# Side-chain replacements in a nanobody against a PIN domain-containing protein

The target is a PIN domain-containing protein from Flavobacteriaceae.

Target sequence: MNLFLDTNVLIDLIDKREPFYNDIAVIASRAENKEFKLVASSLSFVNAVYVVSRNVEEKLVLEALKKFRIICNVSNIDEIVIDKSLISNFNDFEDAVQYFSALHHKAEIILTRNKKDFKNSEIPTMTPSEFLASL

Starting nanobody, numbered sequentially along the chain: ELQLVESGGGLVQAGGSLTVSCAASGRTLSTYVMGWSRQAPGKERELVAGILRGGSTYYADTVKGRFTISRDNAKNTLYLQMNSLKPEDTAMYYCAASDHFLLVHEPDYWGQGTQVTVSG

A model of the two together, with the target as the first chain:
Amino acid sequence: MNLFLDTNVLIDLIDKREPFYNDIAVIASRAENKEFKLVASSLSFVNAVYVVSRNVEEKLVLEALKKFRIICNVSNIDEIVIDKSLISNFNDFEDAVQYFSALHHKAEIILTRNKKDFKNSEIPTMTPSEFLASL
Amino acid sequence: ELQLVESGGGLVQAGGSLTVSCAASGRTLSTYVMGWSRQAPGKERELVAGILRGGSTYYADTVKGRFTISRDNAKNTLYLQMNSLKPEDTAMYYCAASDHFLLVHEPDYWGQGTQVTVSG
């Protein structure tokens, strides 16, 4: 099972942001145990460094992302993903890019704190808490 | 630095019970994600149980309902209570701690392990 993390969920994990950290940390531990596979877009890595480095030394952010890379795949962003994003109905272009990157990688669930950002998704969209409750 | 020492392993008959312990020194456990992993001969190391900083617990499907992880912050010790043991539970059991989330591949700290052997 391929679980796609939106950027904010990835940031919650690597920056240990309460109260959101606990559920995504459980999901990460179970992915480490190979119960499912985590996926994040290449864009999410860049944005995570930018956002978290405002308050945390960049070296530490990169180390956390190296640990995350052990348990995740990275979804690509190519001309097909960009072209689909540019003609899409998403309110936020970054969300569109993430979504089409997730589709291209054959993600089966999108994990997000805000399901409204993905309201038109063909893929089931859940919070980390909702996903854990469904197991 | 944090040091972890497992103990309490041994030989037990199938259907029996055993508790393994992980004593920590150098730092307090309450700030870490912690867990137990195991490795049987010729197999990959696998997560058995985890406990988050807030106390929430997680179990692998193969041990759910039989094993209980707990942490005593006053004694700085992590426990794994193992009930209804099966020969398939035979493995070296490792305690691990992480400042982030990895407990199997690259935890920040781990011990040398304690052997649990379940005979039929």
């Amino acid at each position: 099972m391929n679980l796609f993390l939106d950027t904010n969920v990835l940031i919650d994990l690597i920056d240990k942001r309460e109260p959101f950290y606990n559920d995504i940390a459980v999901i990460a531990s179970r992915a480490e145990n190979k119960e499912f596979k985590l996926v994040a877009s290449s864009l999410s890595f860049v944005n995570a460094v930018y956002v978290v480095s405002r308050n945390v030394e960049e070296k530490l952010v990169l180390e956390a992302l190296k640990k995350f890379r052990i348990i995740c795949n990275v979804s690509n962003i190519d001309e097909i993903v960009i072209d689909k994003s540019l003609i899409s109905n998403f309110n936020d272009f970054e969300d569109a890019v993430q979504y089409f990157s997730a589709l291209h990688h054959k993600a089966e669930i999108i994990l997000t704190r805000n399901k409204k950002d993905f309201k038109n998704s063909e893929i089931p969209t859940m919070t980390p808490s909702e996903f854990l409750a469904s197991l | 630095e944090l040091q972890l020492v497992e103990s309490g392993g041994g030989l037990v008959q199938a259907g029996g019970s055993l508790t393994v312990s992980c004593a920590a020194s150098g730092r307090t456990l309450s700030t870490y994600v912690m867990g137990w992993s195991r490795q049987a001969p010729g197999k990959e190391r696998e997560l058995v149980a985890g406990i988050l900083r807030g106390g929430s617990t997680y179990y692998a499907d193969t041990v759910k309902g039989r094993f209980t992880i707990s942490r005593d912050n006053a004694k700085n010790t992590l426990y794994l209570q193992m009930n209804s043991l099966k020969p398939e539970d035979t493995a070296m059991y490792y305690c691990a701690a992480s400042d982030h989330f990895l407990l199997v591949h690259e935890p920040d700290y781990w011990g040398q392990g304690t052997q649990v052997t379940v005979s039929g």

Every structure and binding outcome here is a computed prediction, and none has been measured.

## Val33Trp

Does Val33Trp, in the binder's CDR1, improve, impair or maintain binding?

It is predicted to impair binding, so the starting design remains the running best. Valine only grazes the target's Tyr21, and with tryptophan the binder cannot be placed reliably. The large ring may simply not fit.

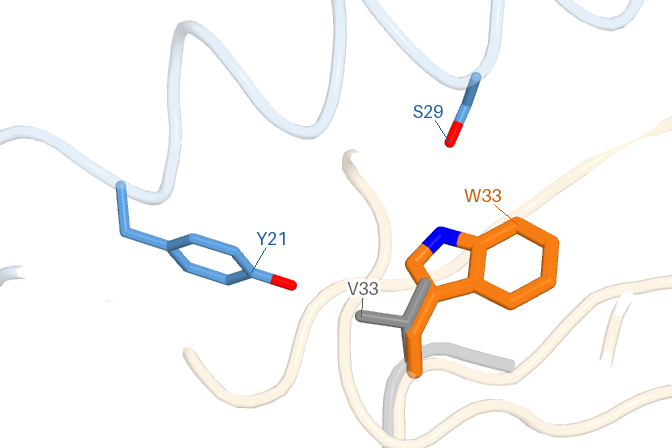
Val33Trp laid onto the earlier pose near target Tyr21 and Ser29, with the old side chain gray, the new one orange and target residues blue. In every panel, a dashed line is a polar contact in that particular model; only those that persist from model to model count as bonds in the text.

## Glu106Met

Is Glu106Met, in CDR3, harmful or helpful to the complex?

It is predicted to help, and this design becomes the running best. Like glutamate, methionine rests against the target's Ile70, and it adds a backbone hydrogen bond to target Glu32. A nonpolar chain plausibly suits isoleucine better than a charged one. Elsewhere, binder His100 meets target Ile14, while binder Asp99 loses its salt bridge to target Lys16.

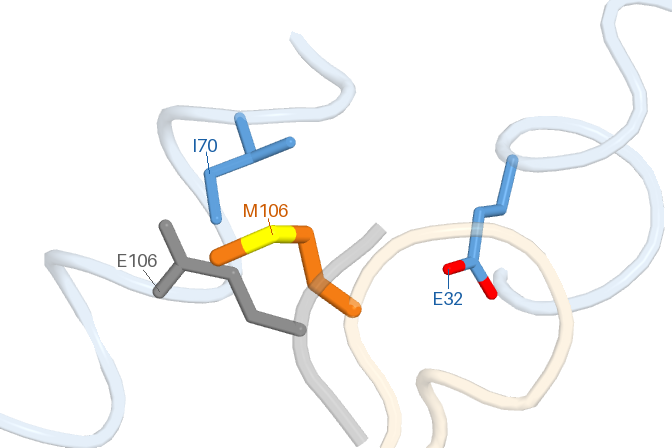
Glu106Met with target Glu32 and Ile70.

## His105Asp

Can you tell whether His105Asp, in CDR3, affects binding?

It seems to: predicted binding weakens, and histidine stays. Aspartate keeps the backbone hydrogen bond to the target's Glu32 but puts a negative charge beside that acid, which probably repels it. The binder's Met106 also loses its backbone bond to Glu32.

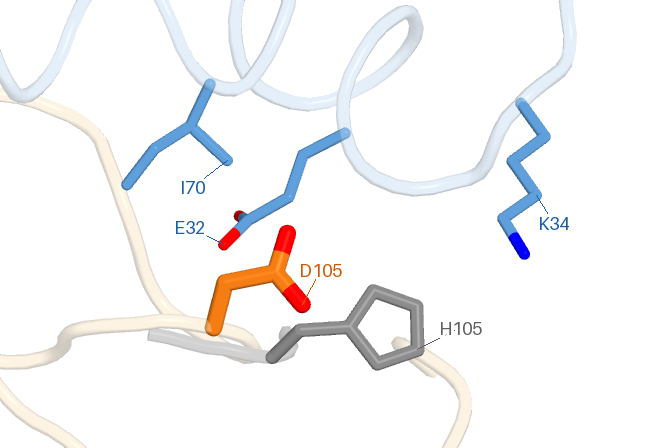
His105Asp with target Glu32, Lys34 and Ile70.

## Leu52Asn

Would Leu52Asn, in CDR2, leave the nanobody binding any differently from the running best?

No, predicted binding is essentially the same, and leucine is retained. Leucine lies against the target's Asn22 and Val26. Asparagine gives up Val26 but still touches Asn22 and hydrogen-bonds to its backbone, so a polar gain may offset a nonpolar loss.

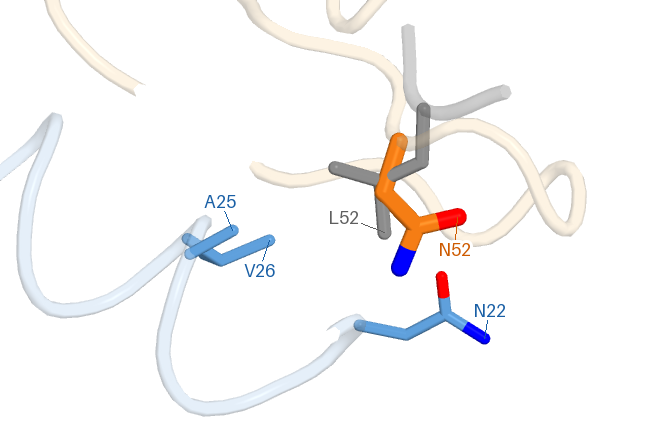
Leu52Asn with target Asn22, Ala25 and Val26.

## Tyr58Ser

Is complex formation favored or disfavored by Tyr58Ser, in CDR2?

It is strongly disfavored in the prediction, and tyrosine stays. Tyrosine covers Val26 and Ser29 on a target helix and hydrogen-bonds to Ser29, whereas the serine design yields no trustworthy arrangement of the complex. Serine keeps a hydroxyl but presumably lacks the ring's reach and surface.

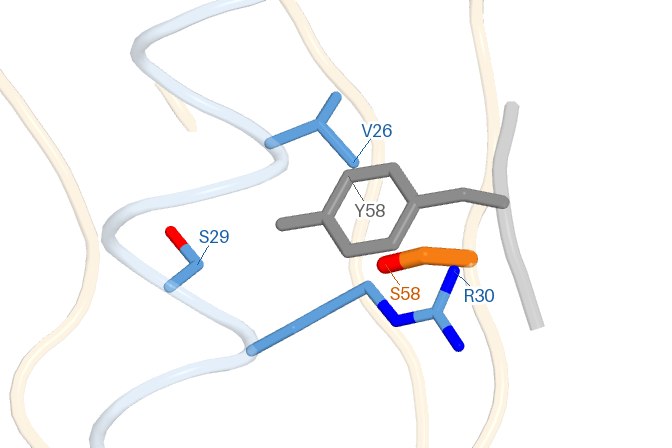
Tyr58Ser with target Val26, Ser29 and Arg30.

## Val104Leu

Would you expect Val104Leu, in CDR3, to improve, impair or maintain binding?

Predicted binding improves, and the replacement joins Met106 in the running best. Both residues touch the target's Glu32 and make a backbone hydrogen bond to it, so the local contacts do not explain the gain. The binder may settle a little differently: its Leu47, Leu52 and Tyr58 pick up target Ser29, Ala25 and Arg30, respectively, although Tyr58 loses its contact with Val26 and its hydrogen bond to Ser29.

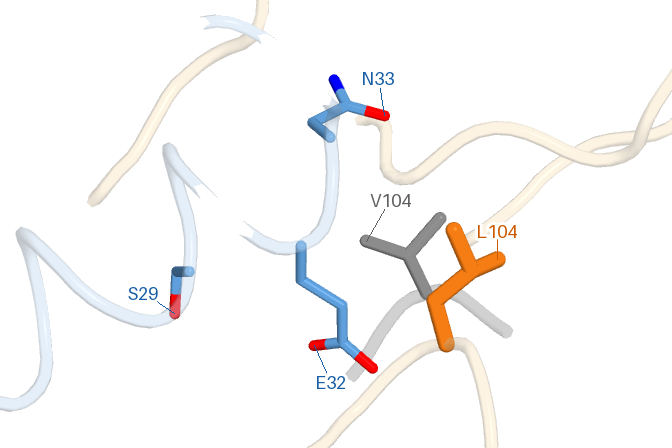
Val104Leu with target Ser29, Glu32 and Asn33.

## His105Asp beside Leu104

With leucine now next door, is His105Asp harmful or helpful to the complex?

It is modelled as harmful, and the running best stands. Here histidine leans on the target's Glu32 and Ile70 and makes both backbone and side-chain hydrogen bonds to Glu32. Aspartate holds no lasting contact with the target. Its setback in both backgrounds suggests that an acid is unwelcome so near Glu32.

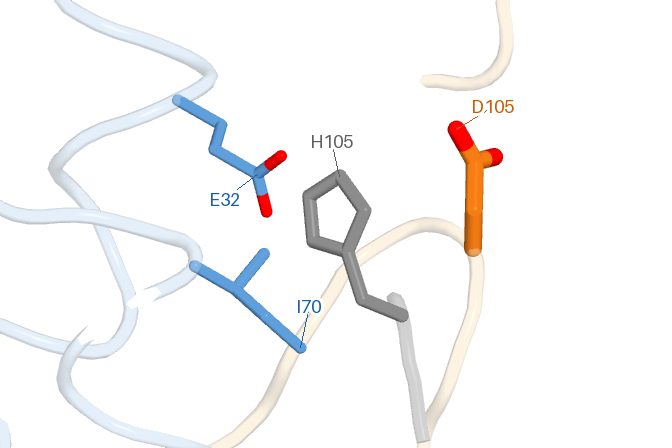
His105Asp with target Glu32 and Ile70.

## Phe101Arg

Does Phe101Arg, in CDR3, affect how the nanobody binds?

It appears to: predicted binding weakens sharply, so phenylalanine is kept. Its ring nestles among the target's helical residues Leu13, Lys67, Phe68 and Ile71. With arginine, no dependable binding position emerges, probably because this largely hydrophobic pocket, edged by a lysine, is a poor home for a positive charge.

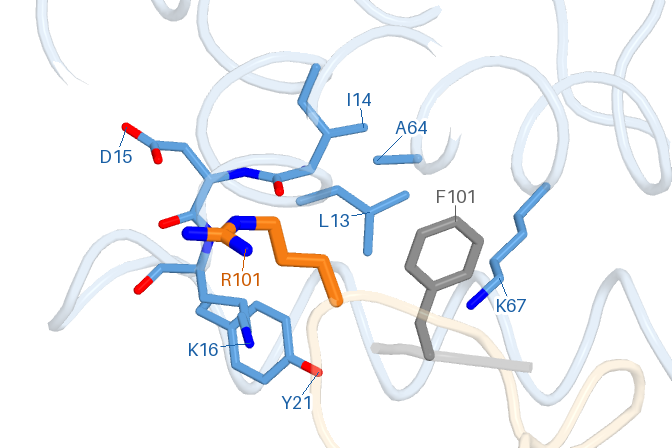
Phe101Arg laid onto the earlier pose, with target Leu13, Ile14, Lys16, Tyr21, Ala64 and Lys67.

## Leu102Gln

Would Leu102Gln, in CDR3, make the design bind any differently from the running best?

Yes, it is predicted to bind far more weakly and is set aside. Leucine fits against the target's Glu32, Lys67 and Ile71, while glutamine leaves the binder's placement uncertain. Isoleucine and the carbon stems of the charged residues likely form a greasy surface that suits an amide poorly.

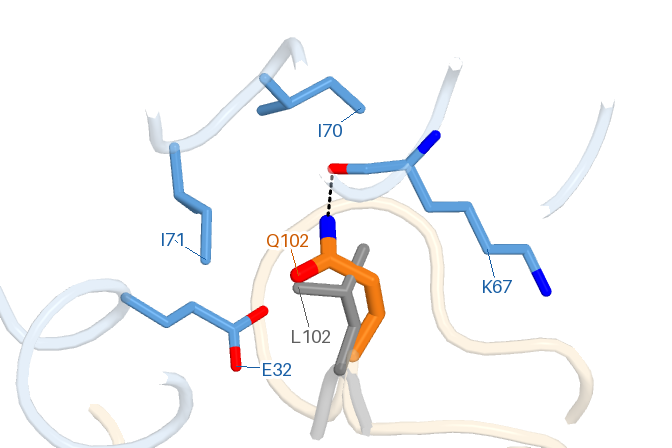
Leu102Gln with target Glu32, Lys67, Ile70 and Ile71.

## Tyr58Phe

Does Tyr58Phe, in CDR2, favor or disfavor complex formation?

It is computed to disfavor it, and tyrosine remains. Phenylalanine preserves contact with the target's Ser29 and Arg30 and adds Val26, but lacks the hydrogen bonds that tyrosine now makes to target Asn33 and Glu35. Together with the larger drop for serine, this suggests that ring and hydroxyl both contribute.

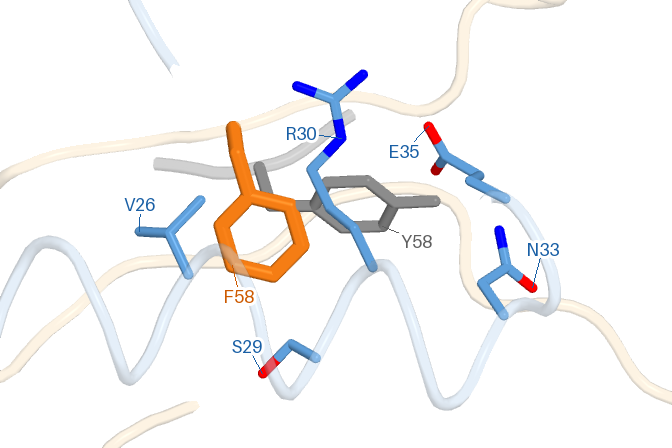
Tyr58Phe with target Val26, Ser29, Arg30, Asn33 and Glu35.

## Gly54Tyr

What is your estimate for Gly54Tyr, in CDR2: is binding improved, impaired or maintained?

It is expected to be impaired, so glycine stays. Glycine merely brushes the target's Asn22, whereas tyrosine reaches target Glu18. That added contact does not account for the decline. The loop may depend on a backbone shape that glycine adopts more easily.

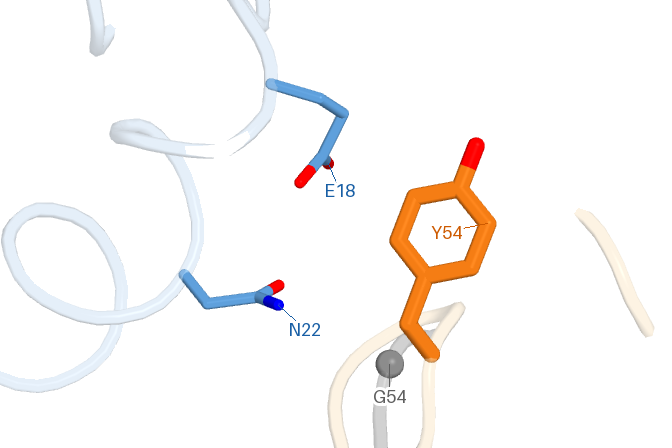
Gly54Tyr with target Glu18 and Asn22.

## Phe101Leu

Does Phe101Leu, in CDR3, harm or help the complex?

The predicted harm is large, and the running best is unchanged. Leucine still touches the target's Leu13 but loses Lys67, Phe68 and Ile71. Hydrophobic character alone seems insufficient, and the pocket probably needs the size and flat face of the ring.

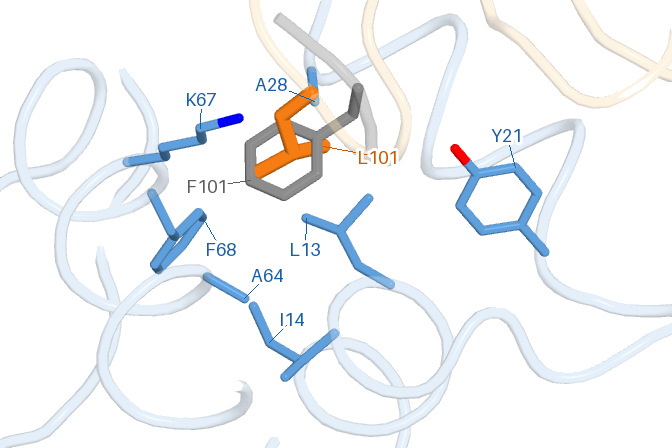
Phe101Leu with target Leu13, Ile14, Tyr21, Ala28, Ala64, Lys67 and Phe68.

## Gly54Thr

Can you say whether Gly54Thr, in CDR2, changes binding?

It seems to: modelled binding weakens, and the replacement is dropped. Threonine turns a glancing contact with the target's Asn22 into close packing and a hydrogen bond, but binder Tyr58 loses its hydrogen bonds to target Asn33 and Glu35. As with tyrosine at position 54, a side chain here may disturb the loop's shape.

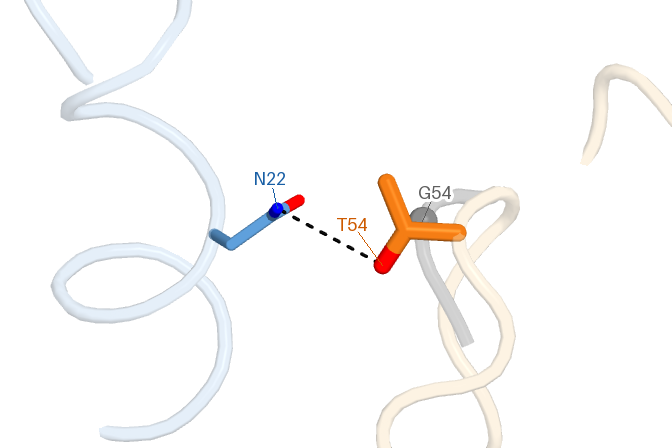
Gly54Thr with target Asn22.

## Phe101Pro

Would a design carrying Phe101Pro, in CDR3, bind any differently from the running best?

Yes, much more weakly by prediction, so phenylalanine stays. Proline touches the target's Ala25 and has a backbone hydrogen bond to Ser29, but abandons the ring's contacts with Leu13, Lys67, Phe68 and Ile71. Binder His100 also loses its backbone bond to target Tyr21. Proline probably underfills the pocket and may bend the loop as well.

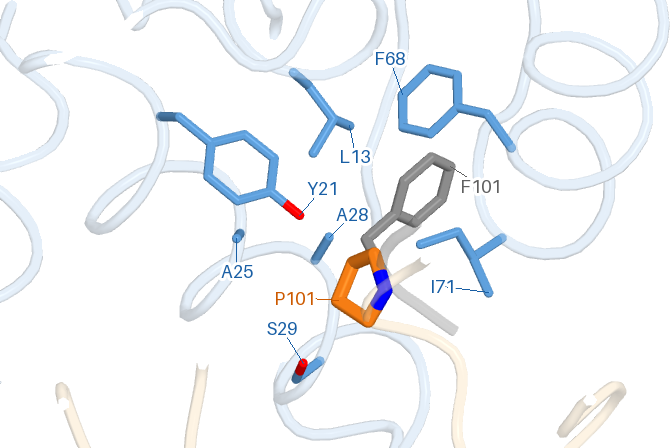
Phe101Pro with target Leu13, Tyr21, Ala25, Ala28, Ser29, Phe68 and Ile71.

## Ser98Asp

Is complex formation favored or disfavored by Ser98Asp, in CDR3?

It is favored in the prediction, and Asp98 is carried forward with Leu104 and Met106. Serine has no consistent partner on the target, while aspartate forms a salt bridge with target Lys67. That charge pairing is the likely source of the gain, though binder Arg53 also comes to rest against target Tyr21.

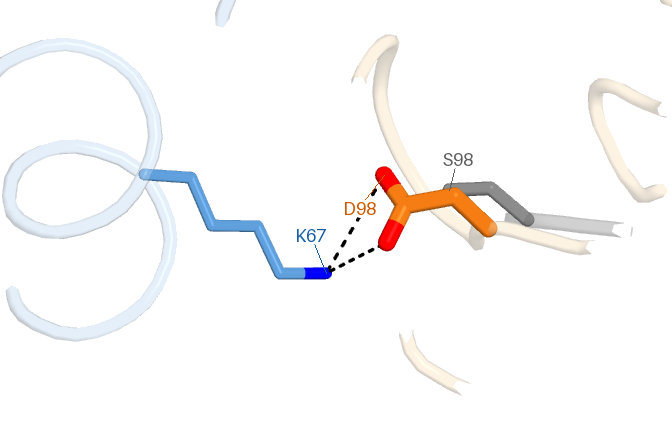
Ser98Asp with target Lys67.

## Asp99Glu

Do you estimate that Asp99Glu, in CDR3, improves, impairs or maintains binding?

It improves predicted binding and enters the running best. Aspartate has by now regained its salt bridge with Lys16, in a target loop, and the longer glutamate shows a backbone hydrogen bond to that residue instead. Binder Arg53 and Phe101 lose touch with target Tyr21 and Ala28, respectively. These changes offer no clear reason for the improvement.

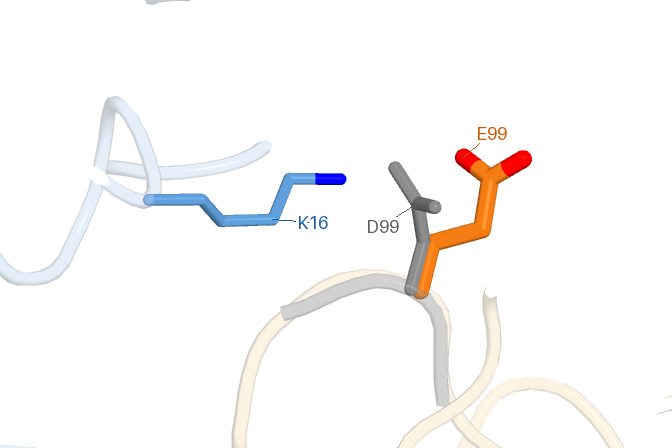
Asp99Glu with target Lys16.

## Ser98Asp + Asp99Glu + Val104Leu + Glu106Met

The best design overall combines these CDR3 replacements. It is predicted to bind far better than the start, and its interface is modelled with confidence.

Its sequence: ELQLVESGGGLVQAGGSLTVSCAASGRTLSTYVMGWSRQAPGKERELVAGILRGGSTYYADTVKGRFTISRDNAKNTLYLQMNSLKPEDTAMYYCAADEHFLLLHMPDYWGQGTQVTVSG

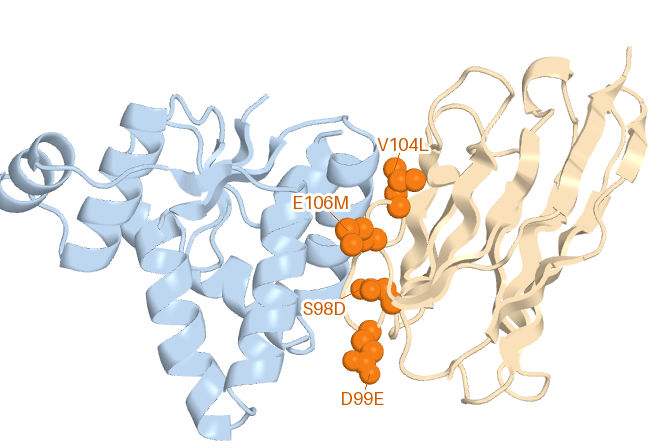
The whole final complex, with the target pale blue, the binder pale orange and side chains that differ from the start as orange spheres.

## What this target wants from a binder

The predictions favor a hydrophobic center in CDR3, with Phe101 among the target's Leu13, Lys67, Phe68 and Ile71, and Leu102 alongside. Binder residues 103 to 105 hold target Glu32 through backbone hydrogen bonds, with leucine preferred to valine at 104 and histidine to aspartate at 105. Methionine at 106 suits target Ile70. Acids fare well near the target's lysines: binder Asp98 and Asp108 pair with Lys67, and glutamate is preferred at 99, beside Lys16.

In CDR2, the predictions favor tyrosine at 58, with its ring on the target helix and its hydroxyl toward target Asn33 and Glu35, and glycine at 54. Position 52 accepts either leucine or asparagine.

They argue most strongly against a smaller or charged residue at binder position 101, a polar one at 102 and loss of the ring at 58. They also discourage tryptophan at 33, an acid at 105 and tyrosine or threonine at 54, even though each of those last two adds contact with the target.